Minibinder replacements against a Butyricimonas virosa DUF2019 protein

The surface that the binder covers on this DUF2019 domain-containing protein is mostly helical, with exposed aromatic rings bordered by acidic and basic side chains. The starting design is an 82-residue minibinder that meets it chiefly through its third and fourth helices. All structures here are computed, and each statement about binding is a prediction drawn from a modeled interface rather than a measurement.

Target sequence, possibly one domain of the protein: MRKIKNVEDALILFESNVDIIHECSKSGNYRKGNRAYDHVETIVKYLLENNAIESLKTFYESSDLYLRLSAAVYLAPLDSENCYKIIKEIMDADEGWASFDAKYTLKEWSKLSDPKVYDRILAK

Starting binder sequence: MLKAAVEKMNAKKLVKFLKLVGGYSKPFQRAAKVLMEEIAEEGEDAKDEVSEFVEMMEELLEKSNPEAAKIFDKALEKVLKS

This is the structural model for those sequences.
Amino acid sequence: MRKIKNVEDALILFESNVDIIHECSKSGNYRKGNRAYDHVETIVKYLLENNAIESLKTFYESSDLYLRLSAAVYLAPLDSENCYKIIKEIMDADEGWASFDAKYTLKEWSKLSDPKVYDRILAK
Amino acid sequence: MLKAAVEKMNAKKLVKFLKLVGGYSKPFQRAAKVLMEEIAEEGEDAKDEVSEFVEMMEELLEKSNPEAAKIFDKALEKVLKS
Repeated sequence: MRKIKNVEDALILFESNVDIIHECSKSGNYRKGNRAYDHVETIVKYLLENNAIESLKTFYESSDLYLRLSAAVYLAPLDSENCYKIIKEIMDADEGWASFDAKYTLKEWSKLSDPKVYDRILAK
Repeated sequence: MLKAAVEKMNAKKLVKFLKLVGGYSKPFQRAAKVLMEEIAEEGEDAKDEVSEFVEMMEELLEKSNPEAAKIFDKALEKVLKS
């Protein structure tokens, strides 16, 4: 992944890599998808280091369910009530890979909404 | 069919299958961890949840990539031979 230039660039890269993860789930290109997942965590680390993680809220109203899900996952430690509602709506929509991931995300909710998630991302 | 094979597995085989599947991708790893915790709590009674996971995976993969579905077939064969 190329160097992140600023917060606006980080949001472009976040959306791009989330789209790669989604397409790779459909195609079975798991190596490429896992690499994109690692890129997303690097981008989230950048946003945390620059006190800009809340910029991911711009994706809360996206028509792309997988992008909404991914943003809600990384915002969960600080905006847990809203993120839970968003992820539950995605699960209840019962639409493809996004709803599949939302189901298992909610089953691990106590781990994903734990503020310690940010500590683990920052240590990468 | 992966569902029929899952229903024949004992708890040890279910865990082995889930570990192999979870090794393929980060999203599967999350599901595998959840399901292994359910096995630890319920034993073989968790088969319904594992069967549901497999059924959802087969449905999603049938439309997009039969080759990706073969990865699960390989994991199944390895478990049943052990």

One side of the site includes target S27, Y30, N34, Y37 and D38. The other presents target W97, F100 and Y104 alongside the charged K103, K107, E108 and K111. Replacements always refer to the binder. Each candidate is made from and compared with the baseline, the best design up to that point.

N65S, in the loop after helix 4, is predicted to strengthen binding. Serine keeps the asparagine's contact with target S27, including the hydrogen bond to its backbone. Elsewhere, binder P27 gains contact with target Y37, and binder F28 with target F100. The smaller side chain may let the binder settle more closely. This candidate becomes the baseline.

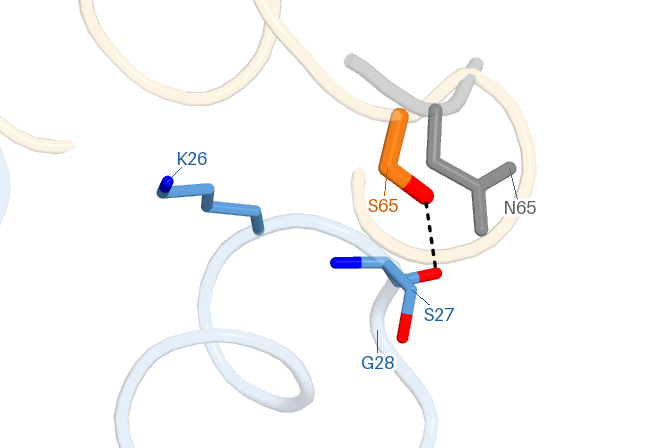
N65S beside target K26, S27 and G28, with the old side chain gray, the new one orange and target residues blue. Throughout, dashed lines are the polar contacts of just the one model drawn; the text goes by what most predictions agree on, which may be fewer bonds.

Y24M in helix 2 with M56E in helix 4 is expected to enhance affinity. Like the tyrosine, M24 lies against target Y30 and makes a backbone hydrogen bond to target N34. E56 still touches target F100, but turns a simple contact with target K103 into a salt bridge. That charge pairing is a plausible source of the gain, though neither replacement is tested alone. Both are carried forward.

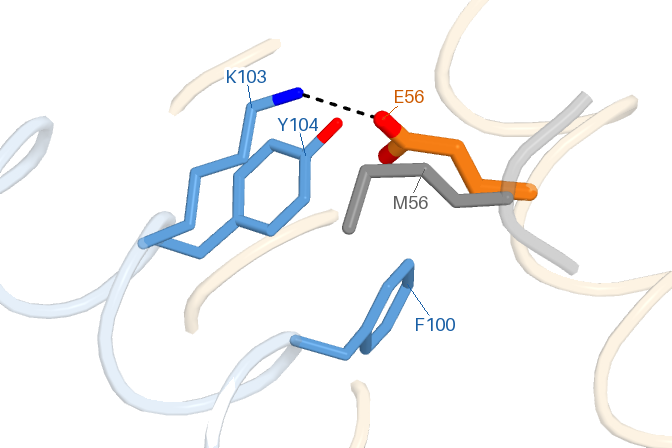
M56E with target F100, K103 and Y104.

A candidate with P27A and F28H in helix 3 and A69L in helix 5 is predicted to bind more tightly. Proline rested against target I21 and Y37, whereas alanine only grazes its surroundings. Histidine keeps the phenylalanine's contact with target W97 but gives up target Y30, which binder I71 now reaches. Position 69 has no lasting contact either way, and contact with target S27 passes from binder S65 to A68. These contacts do not clearly explain the gain. All three replacements join the baseline.

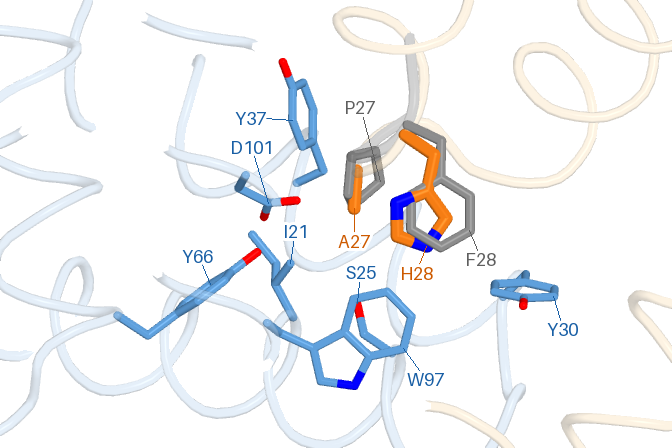
P27A and F28H among target I21, S25, Y30, Y37, Y66, W97 and D101.

M57Y with I71R leaves predicted binding essentially unchanged. In helix 4, tyrosine keeps the methionine's contacts with target W97 and F100 and adds a hydrogen bond to target Y30. In helix 5, arginine loses the isoleucine's contact with that same ring and only brushes target S27 and G28. The gain and loss may cancel, and the baseline stays.

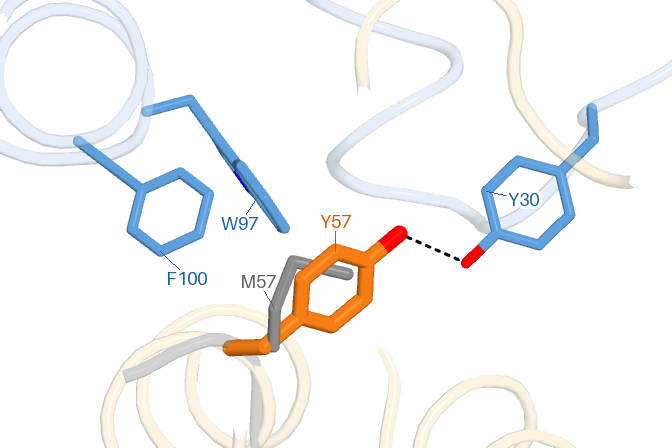
M57Y with target Y30, W97 and F100.

K33Q with F53K is predicted to weaken binding greatly. No reliable placement on the target emerges, so the new contacts cannot be read. In the baseline, K33 in helix 3 hardly reaches target E108, while F53 in helix 4 sits against target F100 and Y104. Putting a charge between those rings seems the likelier problem.

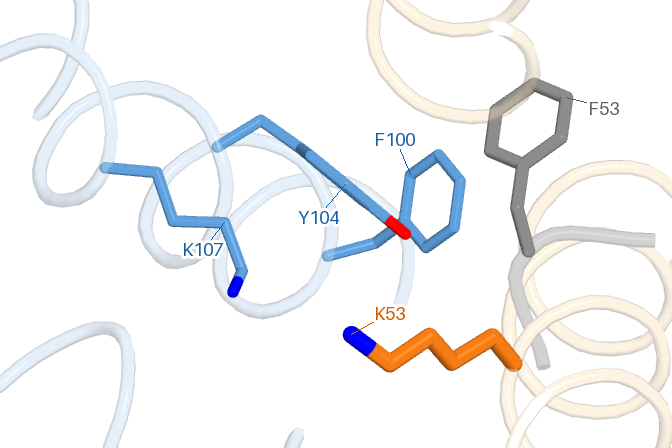
F53K, with the variant laid onto the earlier design's pose, near target F100, Y104 and K107.

Combining L35E, F53L and E56Y is expected to reduce affinity sharply. The binder adopts a different pose. In helix 3, L35 lay against target Y104, whereas glutamate pairs with target K111 but comes near the like-charged E108. L53 has no persistent contact. Y56 meets target F100 and Y104 but cannot form the salt bridge with K103. Any of these changes could contribute.

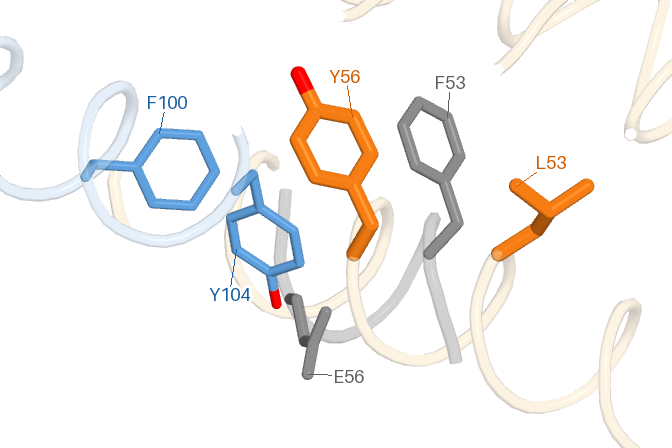
E56Y and F53L beside target F100 and Y104, with the old binder laid onto the new pose.

With M24E, K33Q and F53L, the binder is predicted to bind much more weakly. E24 keeps the backbone hydrogen bond to target N34 but loses the methionine's contact with target Y30, and Q33 has no lasting partner. L53 does reach target F100 and Y104 here, though a leucine may cover them less well than a flat ring. The loss cannot be assigned to one replacement.

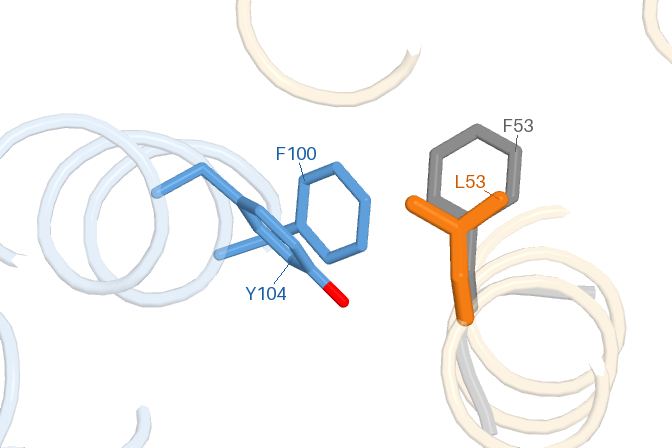
F53L against target F100 and Y104.

H28F alone, a return to the starting residue, is predicted to weaken binding. Phenylalanine keeps target W97 and adds F100, but binder L35 loses target Y104, and binder M57 loses target W97. New hydrogen bonds from binder R30 and E56 evidently do not compensate. The smaller, more polar histidine appears to let its neighbors fit better.

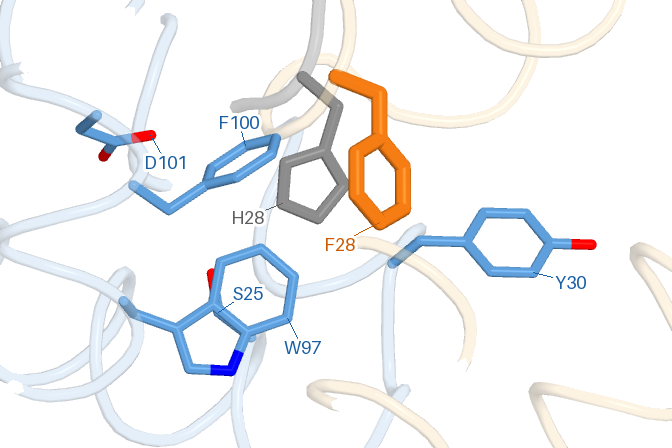
H28F among target S25, Y30, W97, F100 and D101.

A large drop in affinity is expected from K26L, in helix 3. The lysine lay along target N34, Y37 and D38, with a backbone hydrogen bond to N34 and a salt bridge to D38. Leucine keeps Y37, but the pose shifts and it meets target Y66 and S70 instead of the other partners. Binder M24 also loses its bond to target N34. The lysine's reach and charge probably hold this side of the interface in register.

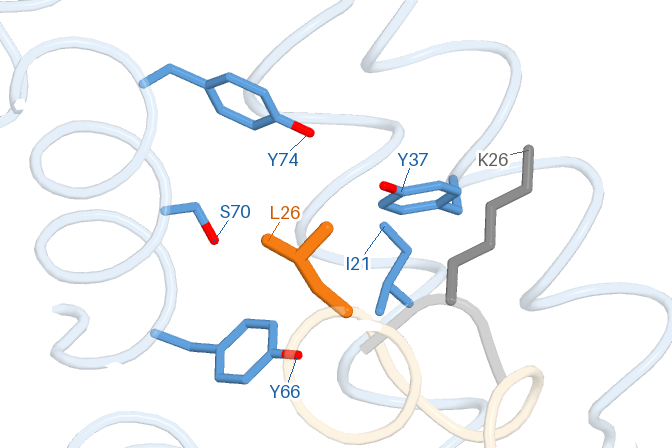
K26L with target I21, Y37, Y66, S70 and Y74, with the old binder laid onto the new pose.

E52Y with M57L, both in helix 4, is expected to reduce affinity. Tyrosine gives up the glutamate's salt bridge with target K103 and finds no stable substitute, while leucine preserves the contacts with target W97 and F100. Binder S64 also loses its hydrogen bond to the backbone of target K26. The missing charge pair is the more obvious suspect, although leucine may also fit less well.

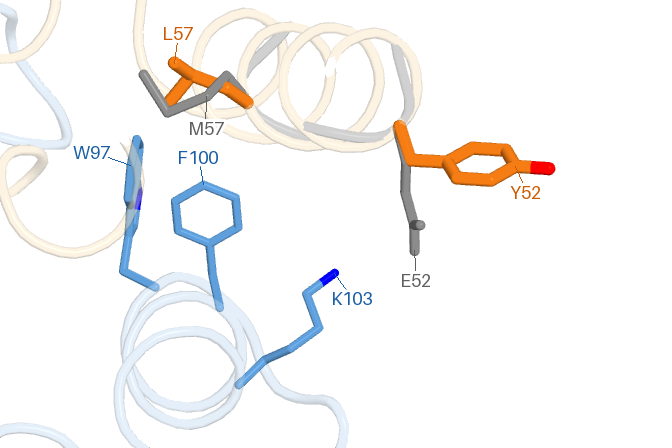
M57L and E52Y with target W97, F100 and K103.

The candidate carrying E37F, E38F and L61R is predicted to bind far more weakly. The helix 3 glutamates were only marginally in contact with target K111 and K107. Both phenylalanines touch target K111, and F37 also reaches L112. In helix 4, however, arginine scarcely meets target W97, where leucine sat snugly. Added hydrophobic bulk at the edge apparently does not offset poorer coverage of the tryptophan.

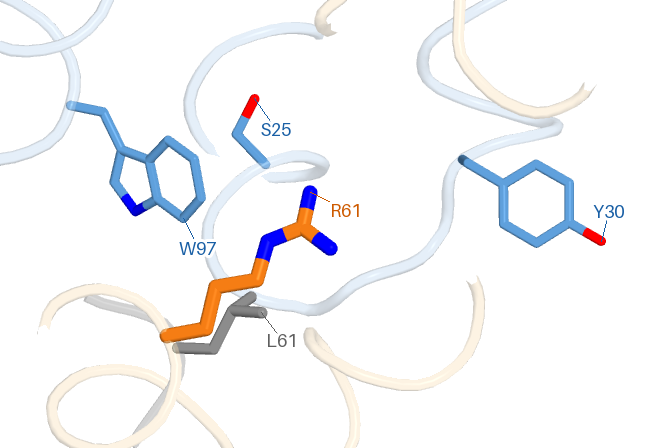
L61R near target S25, Y30 and W97.

V34I with A68S is predicted to weaken binding. In helix 3, isoleucine touches the same target residues as valine: Y104, K107 and E108. In helix 5, serine trades the alanine's contact with target S27 for hydrogen bonds to the backbone of target K26, S27 and G28. The contacts do not account for the loss, but they show that added hydrogen bonds need not mean a better prediction.

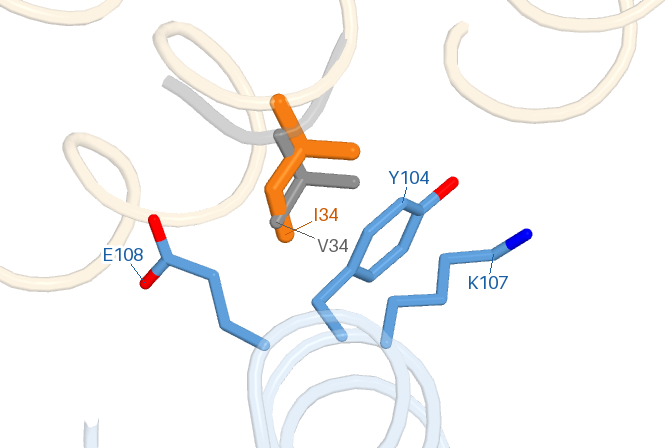
V34I against target Y104, K107 and E108.

Affinity is expected to fall steeply with S25D and A27P. In the loop before helix 3, aspartate keeps the serine's contact with target Y30, and the restored proline again meets target I21 and Y37. Yet binder K26 lies less closely against target D38, and binder L35 loses target Y104. Proline was present in earlier baselines, so the new charge, or the combination, may be what unsettles the helix.

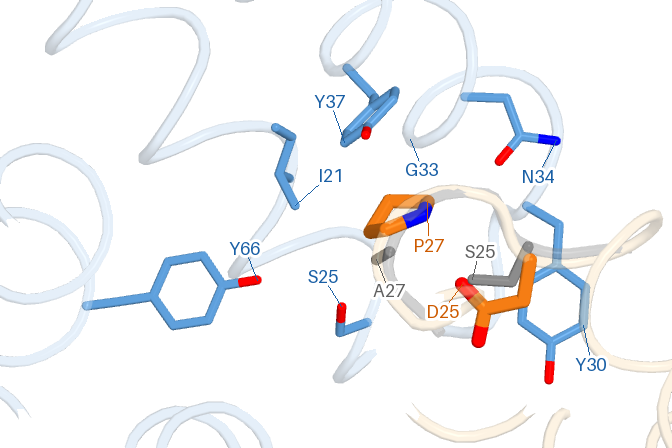
A27P and S25D with target I21, S25, Y30, G33, N34, Y37 and Y66.

R30E with F53L is predicted to weaken binding substantially. In helix 3, arginine lay across target Y104 and T105 and formed a salt bridge with E108. Glutamate instead touches target L112 in a shifted pose, as might follow from repulsion by E108. L53 retains target F100 and Y104, but it also appears in other poorly faring candidates, so the charge reversal may not be the only cause.

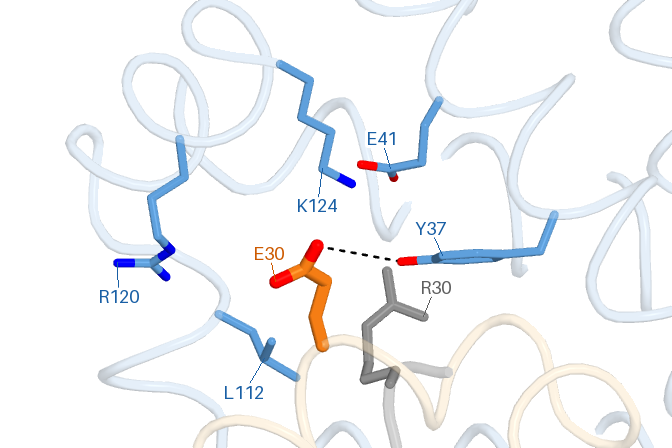
R30E with target Y37, E41, L112, R120 and K124, with the old binder laid onto the new pose.

A binder with A27D, L61Y and A68S is predicted to bind more weakly. Aspartate engages more than alanine did, hydrogen bonding to target S25 and Y37 and touching W97. Y61 only skims target W97, however, and S68 loses the alanine's contact with target S27. The salt bridge from binder E52 to target K103 also disappears. The new polar contacts seem not to repay these losses.

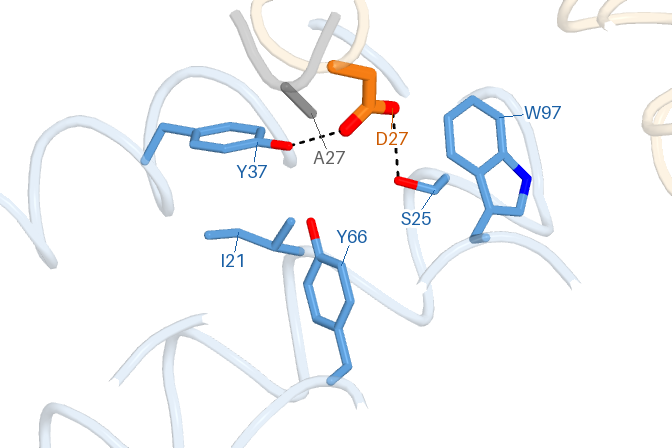
A27D among target I21, S25, Y37, Y66 and W97.

E37S with E38A makes little difference to expected affinity. The glutamates only brushed target K111 and K107, and the shorter side chains make no lasting contact. These edge positions appear to contribute little, and the baseline is retained.

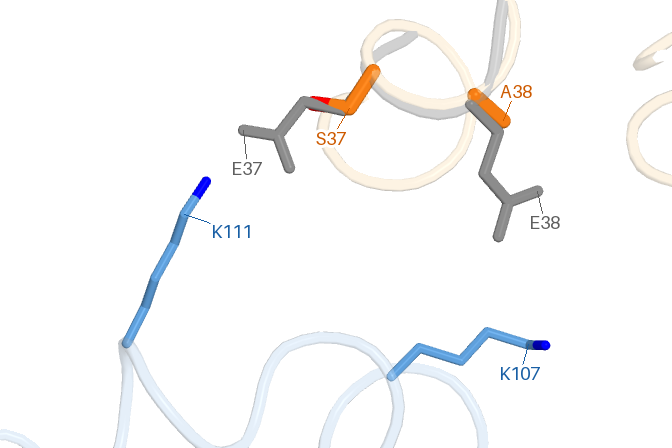
E38A and E37S near target K107 and K111.

E49I, E56D and A68P together are expected to reduce affinity greatly. In helix 4, isoleucine loses the glutamate's faint contact with target Y104, while D56 keeps both target F100 and the salt bridge with K103. P68 touches target K26 in place of S27. Farther away, binder R30 loses its salt bridge with target E108. Proline may distort helix 5, but its effect is not isolated.

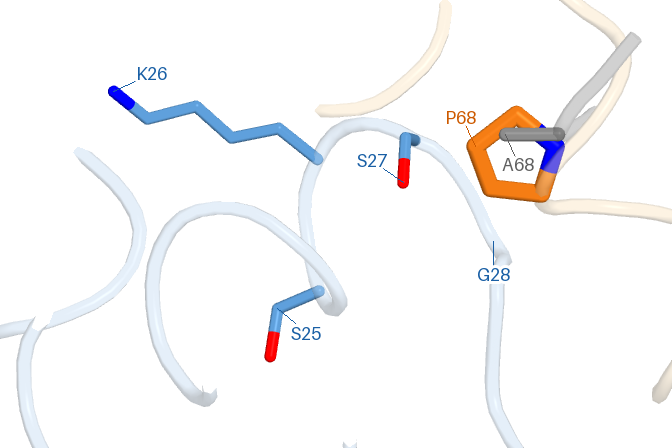
A68P beside target S25, K26, S27 and G28.

The best design overall carries Y24M, P27A, F28H, M56E, N65S and A69L. It is predicted to bind far more tightly than the starting design, and its interface is modeled with confidence.

Final binder sequence: MLKAAVEKMNAKKLVKFLKLVGGMSKAHQRAAKVLMEEIAEEGEDAKDEVSEFVEEMEELLEKSSPEALKIFDKALEKVLKS

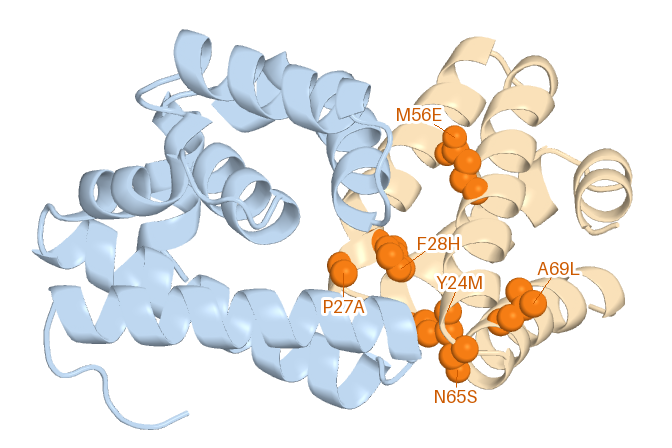
The final complex, with the target pale blue, the binder pale orange and side chains that differ from the start shown as orange spheres.

The predictions favor a hydrophobic face over target W97, F100 and Y104, supplied by binder A31, V34, L35, F53, M57, L60 and L61. Every candidate that replaces F53 fares much worse, and both that replace L61 lose ground, although other replacements always accompany them. Around this face, the favored charges complement the target: binder K26 for target D38, binder R30 for target E108, and binder E52 and E56 for target K103. Single replacements directly support lysine over leucine at binder position 26, histidine over phenylalanine at 28 and, in an earlier baseline, serine over asparagine at 65.

More tentatively, the predictions favor nonpolar side chains at binder 24 and 71 against target Y30, and alanine at 27 and 68. Binder positions 37 and 38 tolerate small residues. They argue against adding charge beside the target's aromatic rings without a partner, breaking the salt bridges to target D38, E108 and K103, or trading established contacts for extra hydrogen bonds or bulk at the edge.